Mutating a helical minibinder against a putative thioesterase domain

Target, a thioesterase putative domain-containing protein: MSTTERHTLARKLVNFMRDEIPLAQTMDLNLHECDEEHLALVAPLSPNINDKGCAFGGSLVSVMTLNGWSLVELELRMRGLECDVFVGESTVRYLEPVWSDFVSEARLADGADWRTFFSTLATRGRARIEVSCRVPGTSEKPAATLEGRFVAKRRSPDAV

Starting binder, 93 residues: NKKEIIKELREQLEEILELILEQQDKLSFKQKYEFWDIFFAALEFLNEYDESGDDDDDDDDIEEFLQYFQGYIEELKAIFEEELEEQEEEKKR

The predicted pose of the binder on its target:
Amino acid sequence: MSTTERHTLARKLVNFMRDEIPLAQTMDLNLHECDEEHLALVAPLSPNINDKGCAFGGSLVSVMTLNGWSLVELELRMRGLECDVFVGESTVRYLEPVWSDFVSEARLADGADWRTFFSTLATRGRARIEVSCRVPGTSEKPAATLEGRFVAKRRSPDAV
Amino acid sequence: NKKEIIKELREQLEEILELILEQQDKLSFKQKYEFWDIFFAALEFLNEYDESGDDDDDDDDIEEFLQYFQGYIEELKAIFEEELEEQEEEKKR
């Protein structure tokens, strides 16, 4: 499996979100970038504008949450695992107004690792993973951040 | 002996899980889905067998499953070994 296959799955996953989550379609969410360590989504400012002309905070948190969810879901699909993924808890910080189209970048939080997550998920049927998302700002500081805890649960196996 | 069989199967499950998590990108999506189906079936079977009493029907079932599981594990290991040999030959060129 290669970086090309990961990118193909990421595009399919974004299309799936736009088809199945009306808010994702309304926000006009799209794939921005995907590599072995991160997944980035992009949204245009126009459908996500607040009353001041910058990005609506509700859209920022929604895009970052879907971005973190998508990172976990992508890793599951890359491994051929069928699980339900839920956000369990998140902390959002709004650090700078966003006056343009914006990107959310999702990565594993420091100290988290995929190997422990998948080993626990495979043996216990449930695992959690912490993901860090950020929206770049006009400087090296982010404009917004999200620290999220996501939970994957293996679906109950059917008989046969 | 039942306890020894259970111990060996659990060790094999742990070993193959670690191998898959390290090298699963060498498998097709079909092979990945097949692995998880077999892995979860083995876990479920092993847990049921470990909790059951000493029953003759259990002994027949475990022997049949063990043969199937062993054959599958050998096929997976052969896939990973074949990929390693190809990489080593490319380095020698």

The site comprised the target's helical residues Glu5, Leu9, Arg77 to Arg79 and a stretch from Arg115 to Thr123, along with strand residue Arg154 and nearby loops, including Gly80 and Leu81. The binder faced it with helices 1 and 2. Every structure and binding outcome here came from computation, and none was measured. Each mutant was compared with its parent, the best design up to that point. Residues belong to the binder unless assigned to the target.

1. Glu22Asp/Gln24Glu/Glu44Asp was predicted to strengthen binding. On helix 1, Asp22 kept the salt bridge to target Arg115, while Glu24 added one to target Arg79, against which glutamine had only packed. On helix 2, Asp44 paired with target Arg154, where glutamate had made no steady contact. Matching carboxylates to arginines probably helped, although Trp36 lost contact with target Ala122. This mutant became the parent.

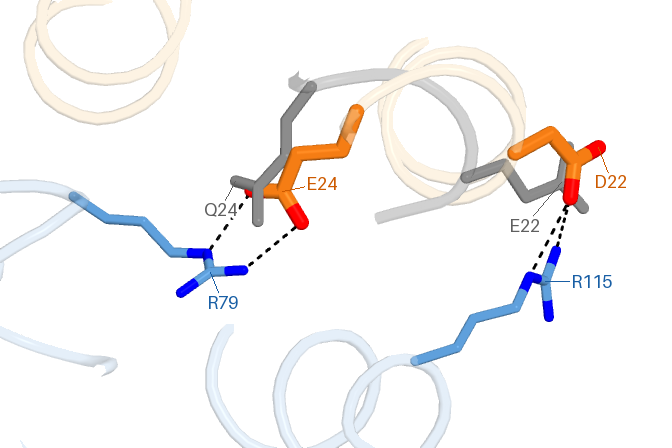
Gln24Glu and Glu22Asp by target Arg79 and Arg115, with the old binder laid onto the new pose, old side chains in gray, new ones in orange and target residues in blue. Only one of the repeated predictions is pictured each time, with dashes for its possible hydrogen bonds; the text counts only contacts that most of the models share.

2. Phe39His/Phe40Trp left predicted binding about the same. Both new helix 2 side chains retained the packing of the phenylalanines and hydrogen-bonded to the backbone of target Ala122, and Trp40 also reached target Leu121. Lost contacts, including that of Phe29 with target Leu9, may have offset these gains. The parent was kept.

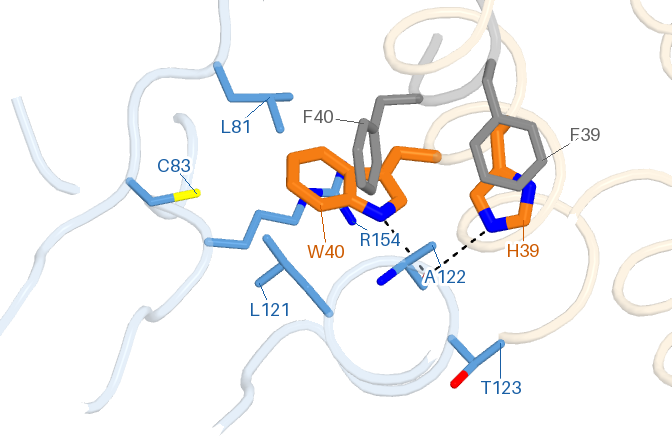
Phe40Trp and Phe39His with target Leu81, Leu121, Ala122 and Arg154.

3. Phe39His/Leu43Ala was expected to be a much weaker binder and was discarded. In the parent, Phe39 rested on target Ala122 and Leu43 grazed it; the mutant could not be placed reliably. Since His39 had been tolerated alongside Trp40, the cause may have been the shortening of residue 43, or the combined loss of nonpolar surface.

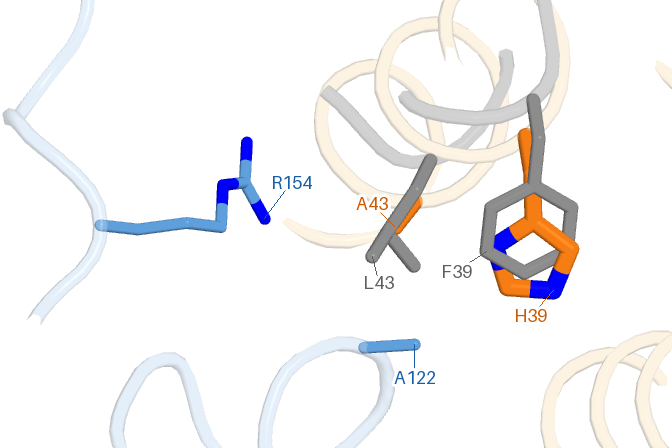
Phe39His and Leu43Ala with target Ala122 and Arg154.

4. With Asp22Gln/Glu24Leu/Phe29Ile, predicted binding was far weaker, and the parent stayed. Neutral side chains at 22 and 24 gave up the salt bridges to target Arg115 and Arg79. On helix 2, Ile29 left the patch of target Glu5, Leu9 and Met78 that phenylalanine had covered, and only brushed target Arg77 and Gly80. Any of these losses could have mattered.

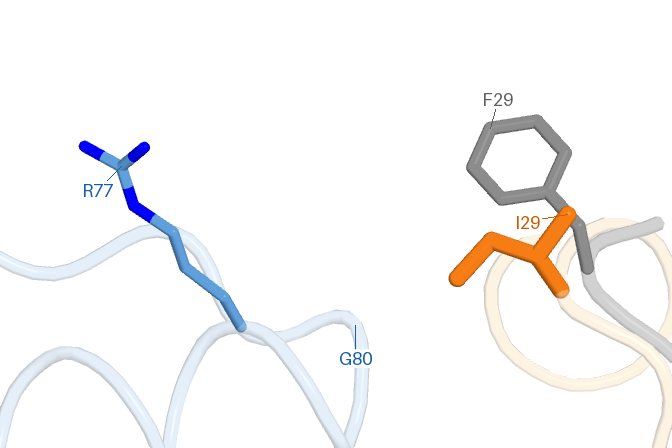
Phe29Ile near target Arg77 and Gly80, with the old binder laid onto the new pose.

5. Leu17Val/Leu21Thr/Phe40Leu was predicted to weaken binding sharply and was dropped. On helix 1, Leu17 had packed against target Ala122, and Leu21 against target Arg115, Phe118 and Ser119. Phe40 had covered target Leu81, Ala122 and Arg154. No dependable pose emerged, perhaps because shrinking all three removed too much hydrophobic contact.

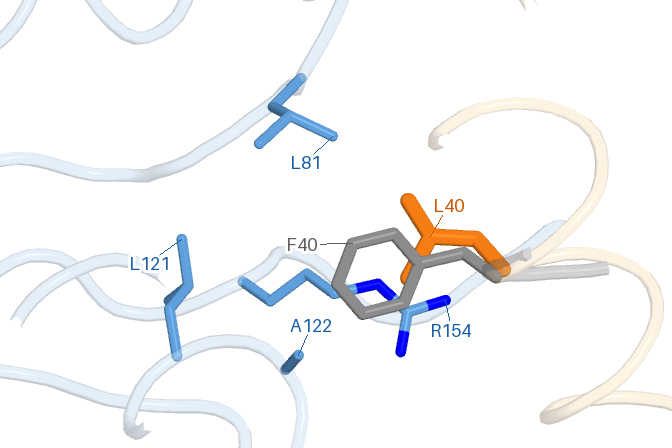
Phe40Leu with target Leu81, Leu121, Ala122 and Arg154, the mutant laid onto the earlier design's pose.

6. Lys32Ser/Tyr33Trp/Phe40Tyr/Asp44Leu was expected to be a far weaker binder, so the parent was retained. Lys32 and Tyr33 had lain against target Arg79, Phe40 against target Leu81, and Asp44 had paired with target Arg154. Leucine cannot form that salt bridge, but with the pose uncertain, the individual effects could not be separated.

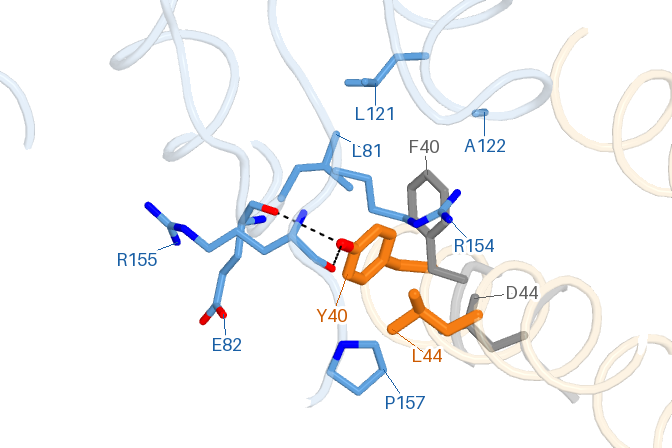
Phe40Tyr and Asp44Leu near target Leu81, Ala122, Arg154 and Pro157.

7. Phe40Val alone was predicted to strengthen binding. Valine only skimmed target Leu81 and Arg154, where phenylalanine had packed, yet Trp36, a helical turn away, regained target Ala122. The small side chain may have let the tryptophan settle more closely, so less contact at one position need not mean a poorer interface. Val40 was carried forward.

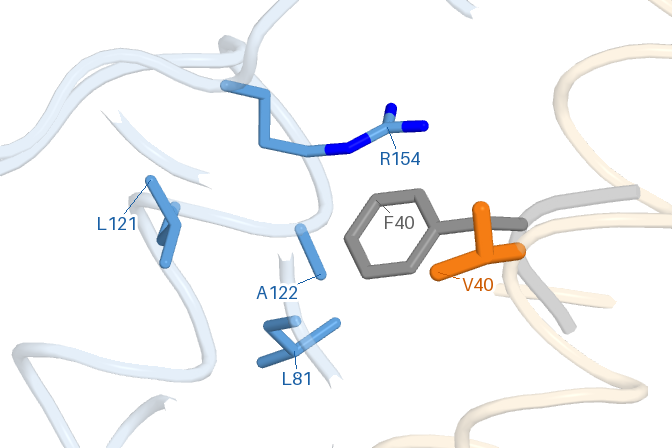
Phe40Val with target Leu81, Leu121, Ala122 and Arg154.

8. For Glu14Ala/Glu18Met/Phe29Tyr/Val40Phe, predicted binding was much weaker, and none was adopted. On helix 1, Ala14 lost contact with target Thr123, and Met18 gave up a salt bridge to target Arg115 and a hydrogen bond to target Ser119. Tyr29 packed as phenylalanine had. Restoring Phe40 again took Trp36 off target Ala122, supporting the crowding explanation.

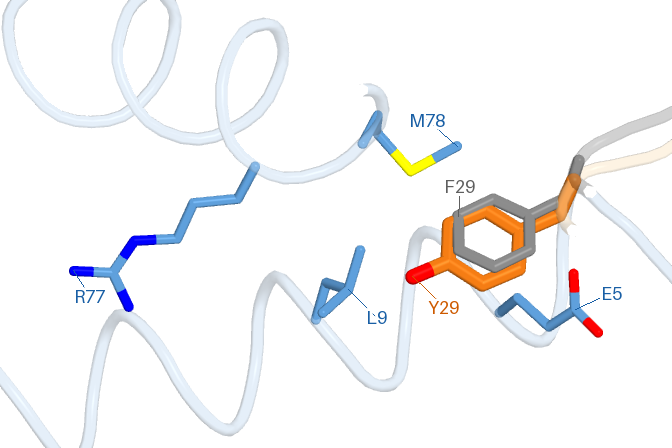
Phe29Tyr with target Glu5, Leu9, Arg77 and Met78.

9. Glu24Asp/Phe29Gln/Tyr33Val/Asp44Ser was predicted to weaken binding greatly and was set aside. It had no trustworthy pose. The mutations shortened the acid paired with target Arg79, removed the one paired with target Arg154, and took away the rings lying on target Leu9 and Gly80. Charge pairing and packing probably both suffered.

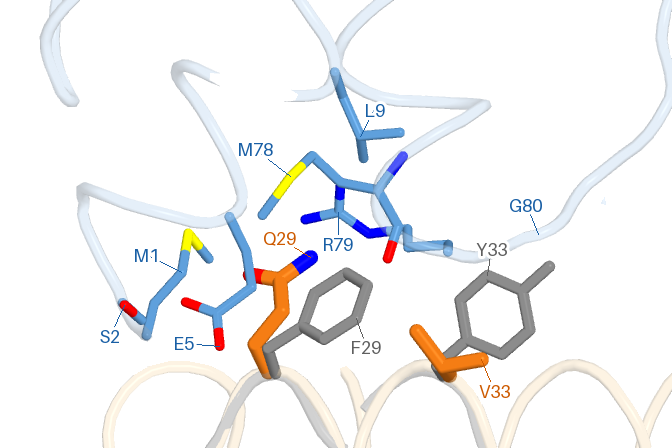
Phe29Gln and Tyr33Val near target Leu9, Met78, Arg79 and Gly80, the mutant laid onto the earlier design's pose.

10. Phe29Leu was expected to be a weaker binder, and Phe29 stayed. Leucine touched the same target residues, Glu5, Leu9 and Met78, so the contacts did not readily explain the result. A broad, flat ring may cover this patch better than a branched chain.

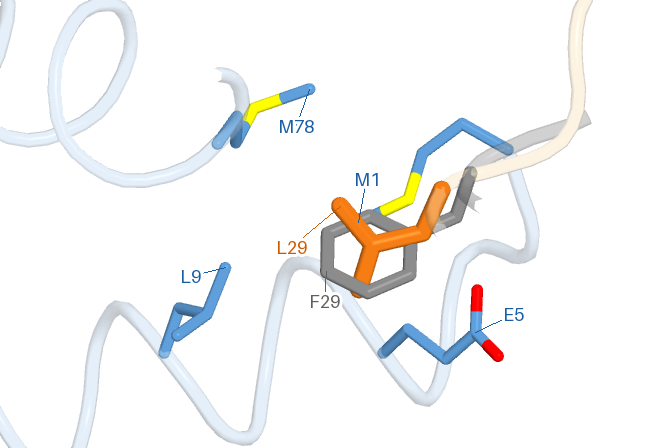
Phe29Leu with target Met1, Glu5, Leu9 and Met78.

11. Predicted binding was stronger with Tyr33Gln/Glu82Gln, which became the parent. Tyrosine had packed on target Arg79 and Gly80, whereas Gln33 hydrogen-bonded to the backbone of target Arg77 and Met78. An amide suits the carbonyls left exposed at the end of a helix. That was the likelier source of the gain, since residue 82 on helix 3 made no steady target contact before or after, but the mutations were not tested apart.

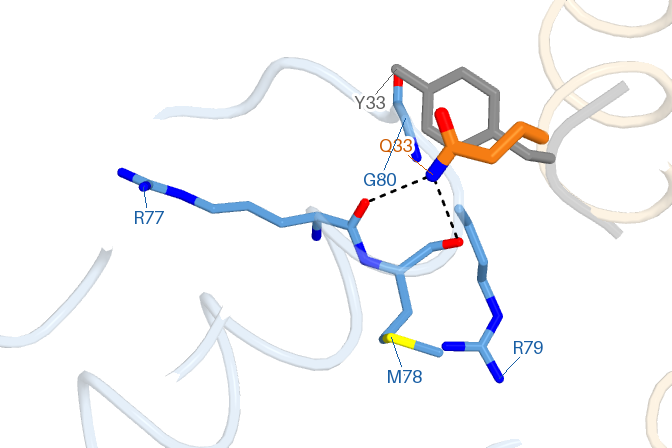
Tyr33Gln with target Arg77, Met78, Arg79 and Gly80.

12. Leu21Glu/Lys32Phe/Trp36Ala was expected to be a much weaker binder and was not kept. Trp36 had spanned target Arg79, Leu81, Phe118 and Ala122, with Leu21 on target Arg115 and Ser119. No reliable pose remained. Losing this hydrophobic center probably outweighed any relief from removing the charge of Lys32 beside target Arg79.

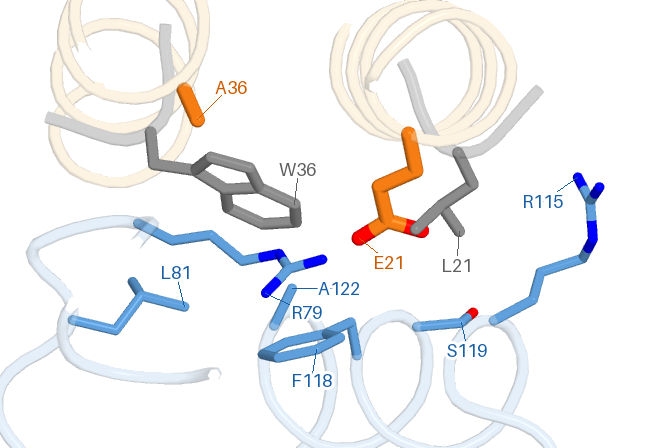
Trp36Ala and Leu21Glu near target Leu81, Arg115, Phe118 and Ala122, the mutant laid onto the earlier design's pose.

13. Asp57Val/Ile79Val made no appreciable difference to predicted binding. Neither the loop position 57 nor the helix 3 position 79 touched the target steadily, before or after. A few contacts appeared elsewhere without evident benefit, and the parent was unchanged.

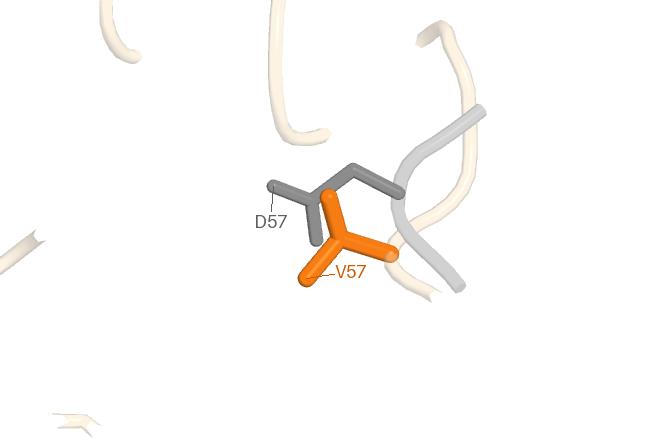
Asp57Val, with no target residue close enough to be drawn.

14. Leu17Tyr/Trp36His/Val40Ile was predicted to weaken binding substantially and was discarded. Tyr17 still met target Ala122, and Ile40 added target Leu81 to valine's contact with target Arg154. His36, however, kept target Arg79 and Leu81 while losing target Phe118 and Ala122. The smaller, more polar ring was the most plausible cause, though it was not tested alone.

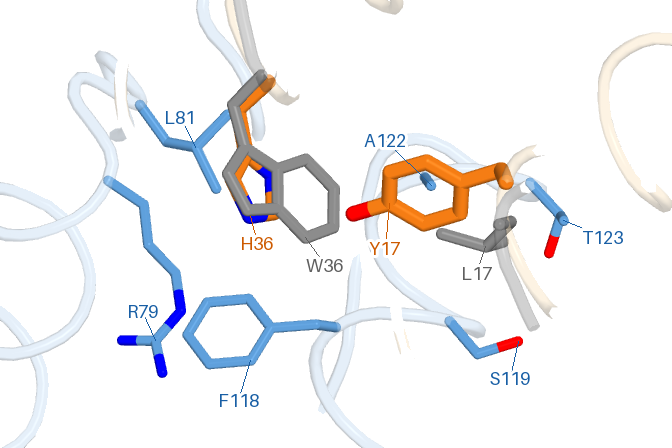
Trp36His and Leu17Tyr with target Arg79, Leu81, Phe118 and Ala122.

15. With Phe29Arg/Gln33Tyr/Leu43Ile, predicted binding was weaker, and the parent stood. Arg29 remained on target Glu5 and Leu9 but lost target Met78. Tyr33 traded the backbone hydrogen bonds for its former packing, while Ile43, like leucine, only grazed target Ala122 and Arg154. The changes at 29 and 33 seemed the likelier causes.

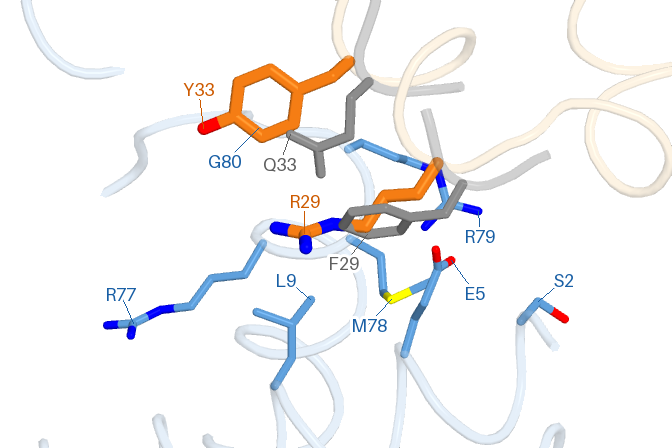
Gln33Tyr and Phe29Arg with target Glu5, Leu9 and Arg77 to Gly80.

16. Glu15Lys/Leu43Ile/Glu48Lys/Glu83His was expected to be a stronger binder and was carried forward. Residues 15 and 83 stayed clear of the target, Ile43 remained marginal, and Lys48 came into slight contact with target Asp158. Phe39 gained packing on target Ala122 as Leu17 lost it. These shifts explained little, although replacing glutamate near a target aspartate may have eased repulsion.

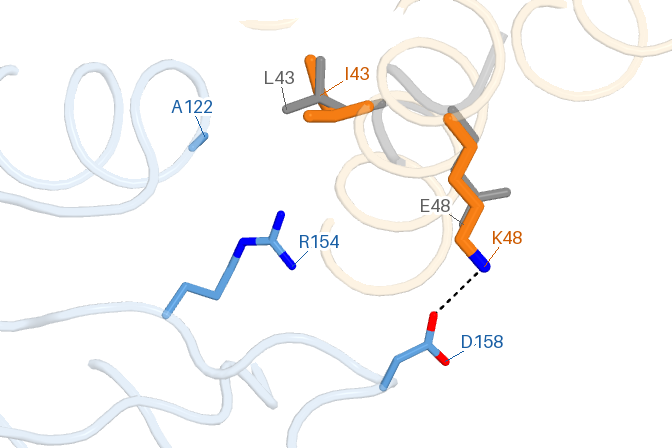
Leu43Ile and Glu48Lys with target Ala122, Arg154 and Asp158.

Mutant 16 was the best design overall, combining the mutations of mutants 1, 7, 11 and 16. It had a confidently modelled interface, and its predicted binding was far stronger than that of the starting binder.

Final binder: NKKEIIKELREQLEKILELILDQEDKLSFKQKQEFWDIFVAAIDFLNKYDESGDDDDDDDDIEEFLQYFQGYIEELKAIFEQHLEEQEEEKKR

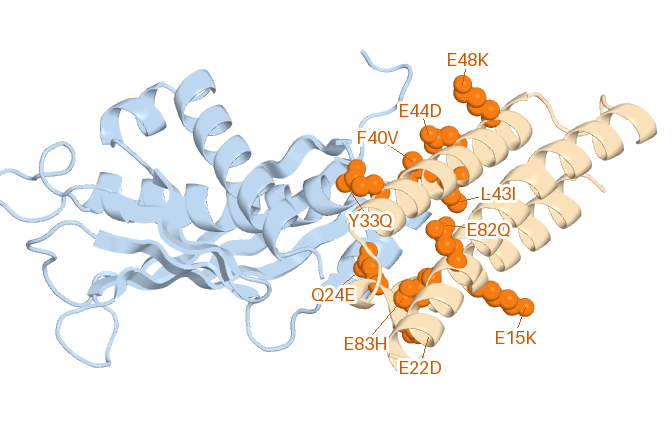
The final complex, with the target in pale blue, the binder in pale orange and side chains that differ from the start as orange spheres.

For this target, the predictions favored a hydrophobic center bordered by acids. Trp36 covered target Leu81, Phe118 and Ala122, supported by Leu17, Leu21 and Phe39, and did best with a small valine at 40. Phenylalanine at 29 suited target Leu9 and Met78, and glutamine at 33 suited the backbone of target Arg77 and Met78. Asp22, Glu24 and Asp44 matched target Arg115, Arg79 and Arg154, respectively.

The predictions argued against replacing Phe29 with leucine or restoring phenylalanine at 40, the comparisons made with single mutations. Shrinking Trp36 or Leu21 and neutralizing the interface acids also looked unfavorable, though that evidence came only from combined mutations.